Researcher: How can a minibinder grip a site where greasy isoleucines and an exposed strand edge lie among acidic and basic side chains? The target is L-threonylcarbamoyladenylate synthase from Flavobacteriales.

Target sequence: MIKELSKTVEVLKRGGVVLYPTDTIWGLGCDAKNESAIDRIYDVKKRLYAKSMIILVNSEQMLKKIVDIPKAALEIINDRKKIVTIIYDNPRGIPKSIVSKDNTIAIRLTRNTFCNRLISMLNSPIVSTSANISGFAHPNSFKDIDSEILNQVDYCVNLYRDNKCIKPSSIIRVSENAEIKIIRE

Starting binder: QSPPFTYDVRIVADKNGEGPVLVVTLTGSKIKGLKIKPEDYEVEKAEESENTEILRIKGKKKLKYSEIFDIAMKIIDEIEKIIKKEKEKQ

Computed backbone of the complex, before any changes:
């Protein structure tokens, strides 16, 4: 694990794009504070900038640097049994290219061991989006990832490549008045 | 192909501080009641138009947001089963 973490962190610090395992499906990602790396992800996916991407944080402390956490959201993310992506209002300290047009950001607090350690070593949130060309179905395992994607990343993590599909997280919107809207993908 | 009805599921704060309330809004020409287990929940039916049904669901005891979120996900699963069955009749 430590060798793969070190290689991946080195690539991320240089503004590289990586394929990595997450607590859901395989992620295509970069340092969430690196705008040119974010642009590369849009290019790799052939995705319009109008669509936001998810970022991963590994602590409430890191999350608070980006958004004000509504109480309802805090109760949900503190339940360790849940894998939930939350759309928050009014993000700060991240590039505008990853913020939705309505001034929102989708964030998941991850407790996955690899992602947690990666985020700690990088000391930054990490972009997470599905490893597919935009408009095509997301892959359910590493071996289903299109070779076009594989050829455009700077590093592909060599751990957990035999893992089967894990269900995507639930997505909710939590507003400042603690109203929660449950979103279907 | 259009679904037989649409829905919106939200969790809101109770005005009286009695814990969160699950609000399910069903919209369509043919609205059928959900099968919700009454042992654990208080269900109030409110109707705002001929085409819209609003259900307000809260725990008989005060729930955390994480707990009513679980209930919301179960209700969504039931709604999706109903939608699937109705589409198969078309």
């Amino acid at each position: 694990m430590i060798k793969e973490l070190s290689k991946t962190v080195e690539v991320l610090k240089r503004g590289g794009v990586v394929l990595y395992p997450t607590d859901t499906i395989w992620g295509l990602g970069c340092d969430a504070k690196n705008e040119s790396a974010i642009d590369r992800i849009y290019d790799v996916k052939k995705r319009l900038y109008a669509k936001s991407m998810i970022i991963l944080v590994n602590s409430e402390q890191m999350l608070k640097k980006i958004v004000d956490i509504p109480k309802a959201a805090l109760e949900i993310i503190n339940d360790r049994k849940k894998i939930v992506t939350i759309i928050y209002d009014n993000p700060r300290g991240i590039p505008k290219s990853i913020v939705s047009k309505d001034n929102t950001i989708a964030i998941r607090l991850t407790r996955n061991t690899f992602c947690n350690r990666l985020i700690s070593m990088l000391n930054s949130p990490i972009v997470s989006t599905s490893a597919n060309i935009s408009g095509f179905a997301h892959p359910n395992s590493f071996k289903d990832i299109d070779s076009e994607i594989l050829n455009q990343v700077d590093y592909c993590v060599n751990l957990y490549r035999d893992n089967k599909c894990i269900k995507p997280s639930s997505i909710i919107r939590v507003s400042e008045n603690a109203e929660i809207k449950i979103i279907r993908e | 192909q259009s679904p037989p009805f649409t829905y919106d599921v939200r969790i809101v704060a109770d005005k009286n501080g009695e814990g969160p309330v699950l609000v399910v809004t069903l919209t369509g020409s043919k609205i059928k009641g959900l099968k919700i287990k009454p042992e654990d929940y208080e269900v109030e039916k409110a109707e705002e138009s001929e085409n819209t049904e609003i259900l307000r669901i809260k725990g008989k005891k005060k729930l955390k947001y994480s707990e009513i979120f679980d209930i919301a996900m179960k209700i969504i699963d039931e709604i999706e089963k109903i939608i699937k069955k109705e589409k198969e009749k078309q």

Modeller: All structures and binding outcomes here are computed predictions, not measurements. The binder's first strand pairs with the target backbone at I180 and I182. Its helix lays Y65 and F69 against the target's helix and sheet, while binder D70 forms a salt bridge with target K82.

Researcher: What happens with the binder changes Y7Q and A72L?

Modeller: This mutant scores far below the start. Binder position 7 loses its hydrogen bond to target R184. The new leucine packs against target I182, but binder V9 loses its backbone bond to that residue. Crowding may disturb the strand pairing, though neither change is tested alone.

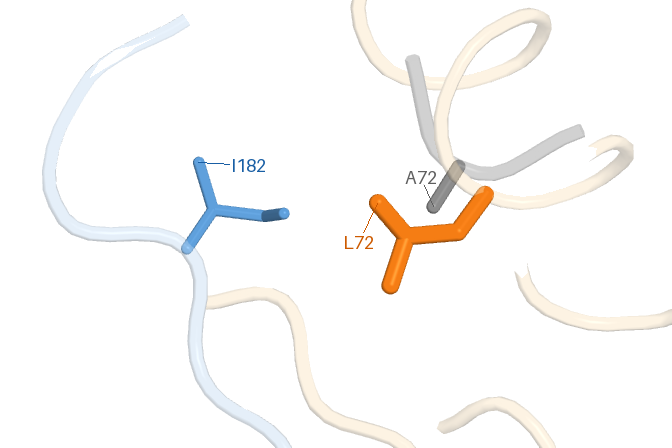
Binder A72L beside target I182, with the old side chain gray, the new one orange and target residues blue. These views use one predicted model apiece and draw its polar contacts as dashes; the text goes by what most predictions agree on, which may be fewer bonds.

Researcher: And V12Y with Y65L?

Modeller: The pair is predicted to impair binding. Binder Y12 adds a hydrogen bond to target E179, and L65 keeps the tyrosine's contacts with target A72, E75 and I180. The contacts don't explain the decline, although leucine may cover that patch less fully than a ring.

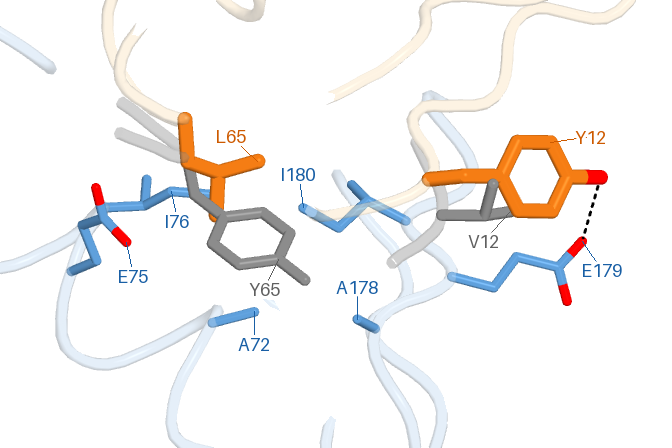
Binder Y65L and V12Y near target A72, E75, E179 and I180.

Researcher: What about F69L and E80K?

Modeller: They are predicted to improve binding, and this mutant becomes the current lead. Binder L69 trades contact with target V84 for target I76, still touching K82, I172 and I182. Binder K80 forms a salt bridge with target E185, which the binder's M73 and I76 now also reach. Both the hydrophobic fit and the charge reversal could contribute.

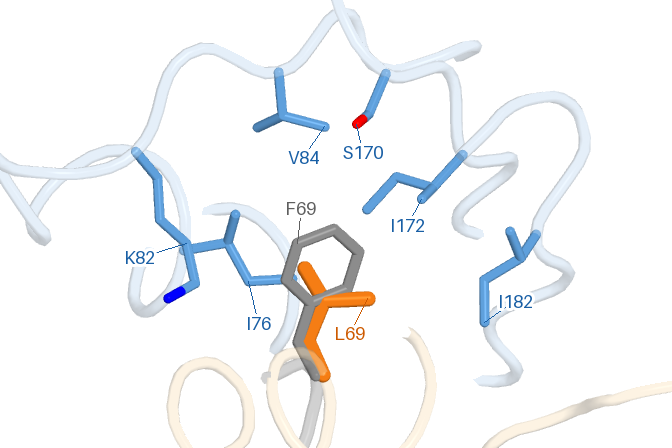
Binder F69L among target I76, K82, V84, I172 and I182.

Researcher: On that lead, what do S29D and Y65W do?

Modeller: The predicted effect is neutral, so neither is kept. Binder position 29 makes no lasting target contact either way. Tryptophan retains the tyrosine's partners and reaches target A178, suggesting room for a larger ring.

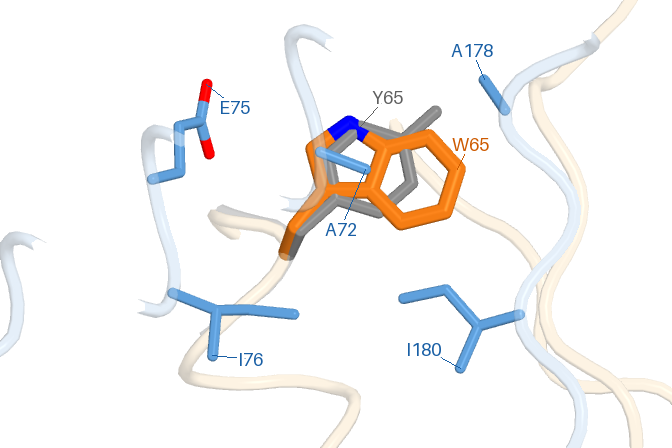
Binder Y65W beside target A72, E75, A178 and I180.

Researcher: How about Y65E with L69M?

Modeller: The mutant is far inferior by the score, and the binder cannot be placed reliably, so its contacts are unknown. Glutamate would bring a negative charge to a largely nonpolar patch beside target E75. That is a plausible cause, but the methionine may share the blame.

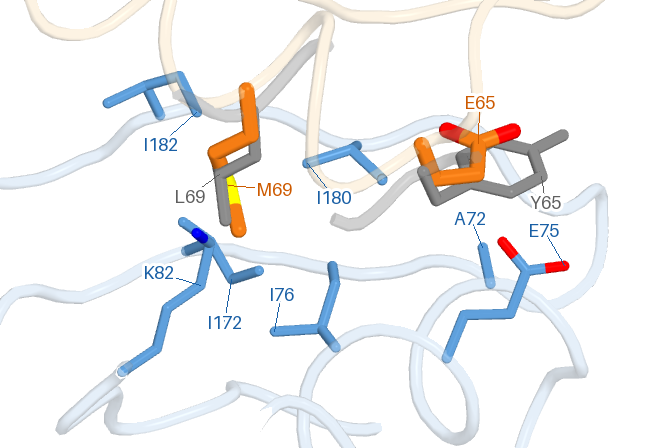
Binder L69M and Y65E with target A72, E75, I76, I172, I180 and I182.

Researcher: And Y65W paired with I83V?

Modeller: It scores about level with the current lead, which stays. The larger ring again adds target A178, while binder position 83 stays clear of the interface.

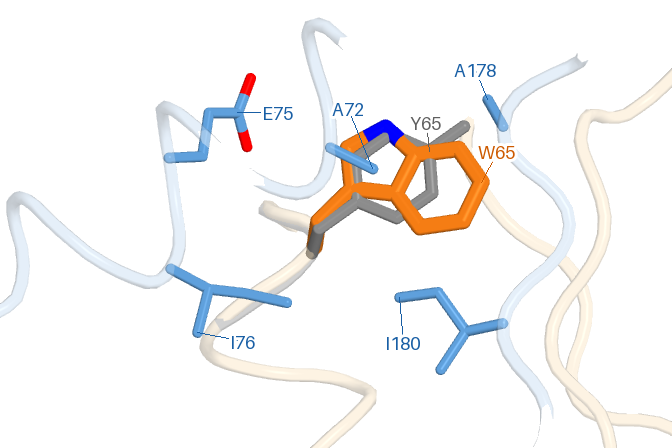
Binder Y65W near target A72, E75, I76, A178 and I180.

Researcher: What comes of V9A and D77R?

Modeller: Together they are predicted to boost binding, and both join the current lead. Binder A9 still packs on target I182 and restores a backbone hydrogen bond present in the start but absent from the previous lead. Binder R77 forms a salt bridge with target E185, despite lying near the positive target K167, whereas aspartate had no steady partner. A smaller side chain may ease strand pairing while arginine secures the helix, but their shares cannot be separated.

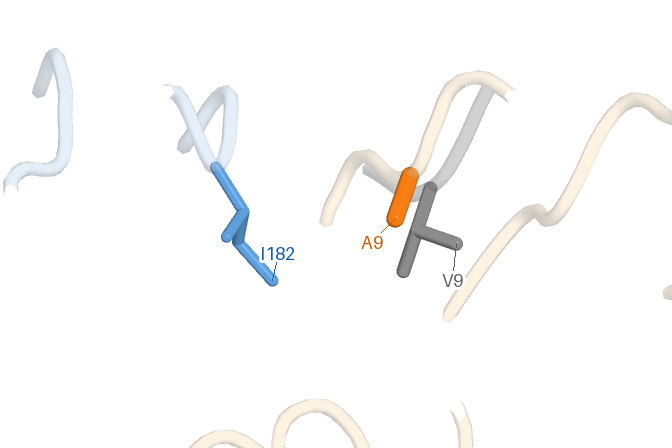
Binder V9A against target I182.

Researcher: What about V12R with D40G?

Modeller: Predicted binding is essentially unchanged, and the lead stands. Binder R12 adds a salt bridge to the valine's packing on target E179, while binder position 40 remains away from the target. Binder R10 already pairs with E179, so a second cation may offer little.

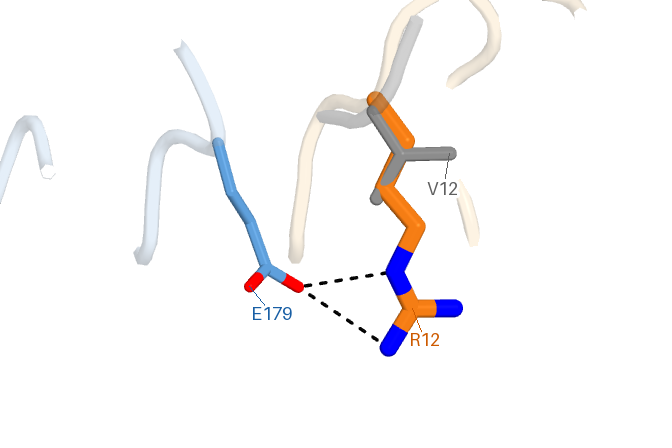
Binder V12R beside target E179.

Researcher: And S66Q with R77H?

Modeller: The predicted effect is negative. Binder S66 packs on target D79 and makes a backbone hydrogen bond to target K82, but glutamine only grazes them. Binder H77, shorter than arginine and mostly uncharged, loses the salt bridge to target E185. Either loss could matter.

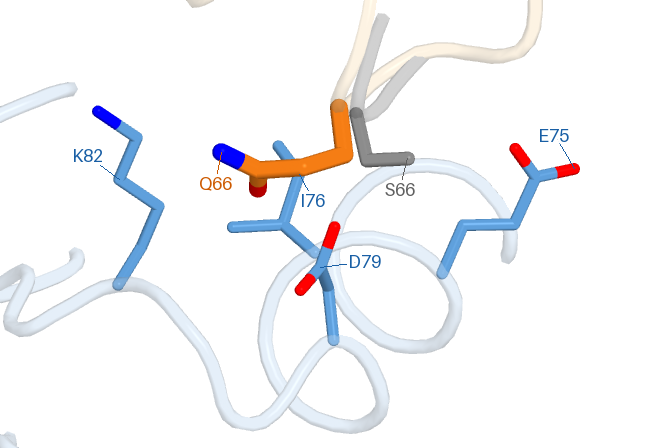
Binder S66Q near target I76, D79 and K82.

Researcher: What if V12R and Y65W come together?

Modeller: The score hardly moves, so neither is retained. The salt bridge to target E179 and the packing on target A178 both reappear, showing that added contacts need not improve a prediction.

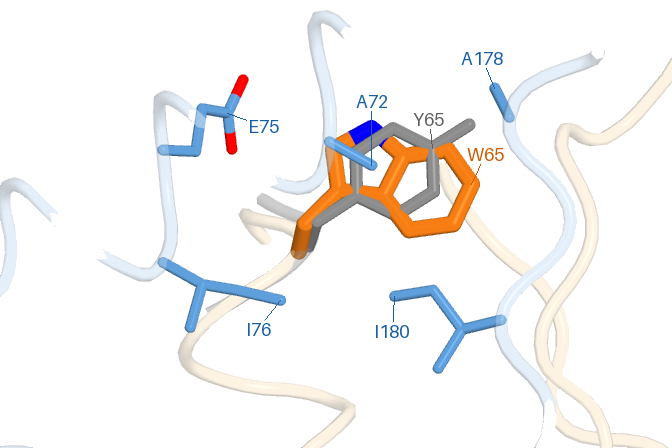
Binder Y65W with target A72, E75, A178 and I180.

Researcher: And V12R with K64T?

Modeller: This mutant roughly ties with the current lead and is set aside. Binder R12 again pairs with target E179, and binder position 64 only brushes target E75 as either residue. Binder S66 gains hydrogen bonds to target D79 and K82, without evident benefit.

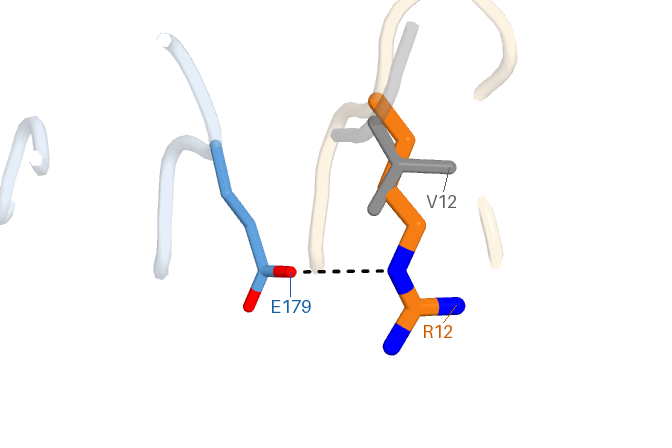
Binder V12R next to target E179.

Researcher: How do G17A and D70S fare?

Modeller: They leave predicted binding about the same, and the lead is unchanged. Binder position 17 lies in a loop away from the interface. Binder S70 replaces the salt bridge to target K82 with a hydrogen bond, so a neutral polar partner appears sufficient.

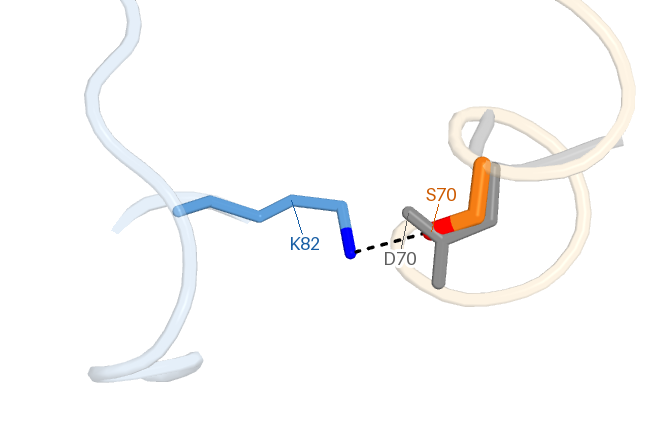
Binder D70S beside target K82.

Researcher: What about Y65W with R77D?

Modeller: This combination is predicted to diminish binding. Tryptophan makes its usual contacts, but binder D77 loses the link to target E185, and binder A9 stops packing on target I182. Since Y65W is tolerated in other mutants, losing the arginine is the likelier cause.

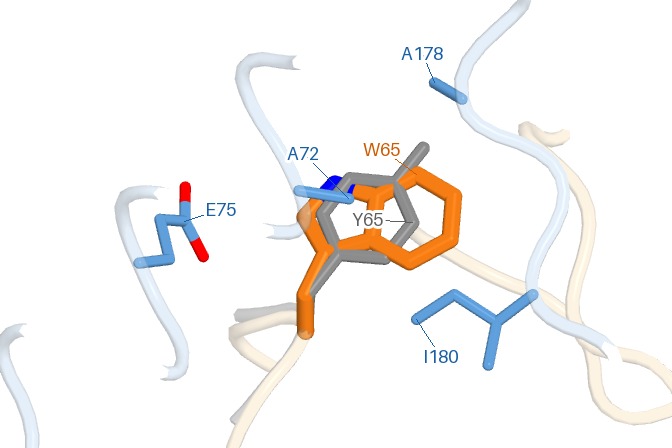
Binder Y65W against target A72, E75, A178 and I180.

Researcher: And L69F with M73E?

Modeller: The mutant scores below the current lead. Binder F69 reaches target R80 and V84 but leaves target I76 and K82. Binder E73 forms salt bridges with target R80 and K82, giving up methionine's packing on target I182. Binder R77 also loses target E185, and binder S66 its backbone bond to target K82. The new charge pairs apparently cannot make up for these losses.

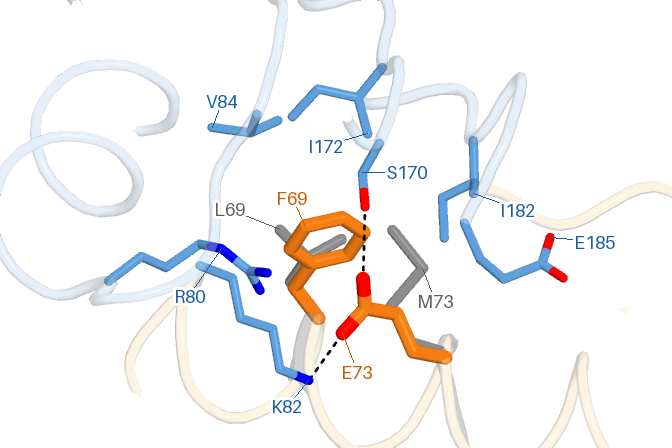
Binder L69F and M73E among target R80, K82, V84, I172, I182 and E185.

Researcher: What do A9F and R77H give?

Modeller: The pair is inferior by the score. Binder F9 packs on target I182 but loses the backbone hydrogen bond, perhaps because its bulk holds the strands apart. Binder H77 again fails to engage target E185, so the ring alone cannot be blamed.

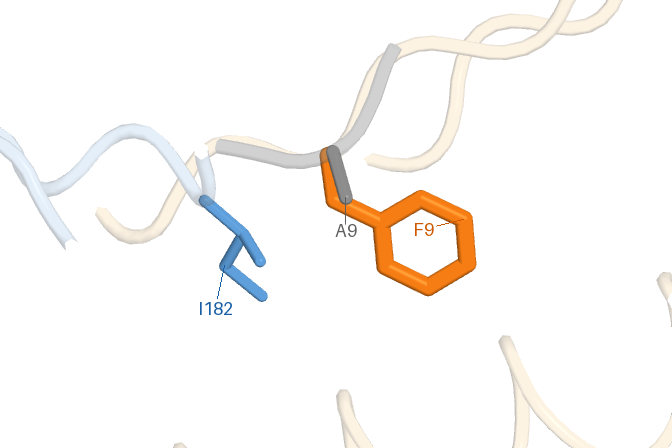
Binder A9F against target I182.

Researcher: Which design comes out best overall?

Modeller: The one carrying V9A, F69L, D77R and E80K, which scores above the start and has a confidently predicted interface.

Final binder: QSPPFTYDARIVADKNGEGPVLVVTLTGSKIKGLKIKPEDYEVEKAEESENTEILRIKGKKKLKYSEILDIAMKIIREIKKIIKKEKEKQ

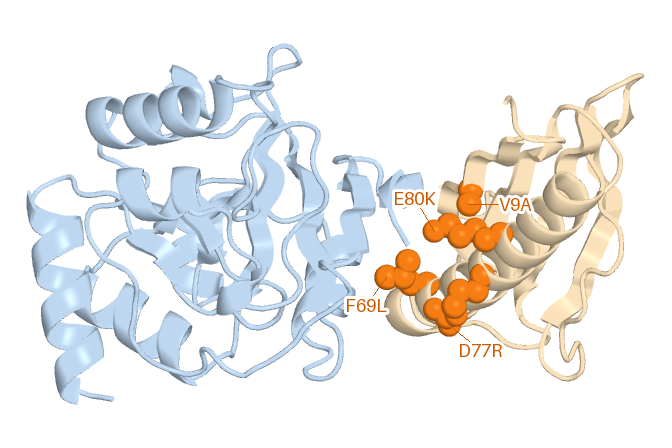
The final complex, with the target pale blue, the binder pale orange and side chains differing from the start as orange spheres.

Researcher: So what does this target want from a binder?

Modeller: The predictions favor backbone pairing of binder positions 9 and 11 with target I182 and I180, a small side chain at 9, and R10 facing target E179. On the binder helix, they favor tyrosine or tryptophan at 65, serine at 66, and nonpolar L69, M73 and I76 around target I182. Binder position 70 can offer target K82 an acid or a hydroxyl, while long cations at 77 and 80 suit target E185.

Since the changes come in pairs, the cautions are inferences. The predictions disfavor bulk at binder positions 9 and 72, acids at 65 and 73, and loss of the positive charge at 77.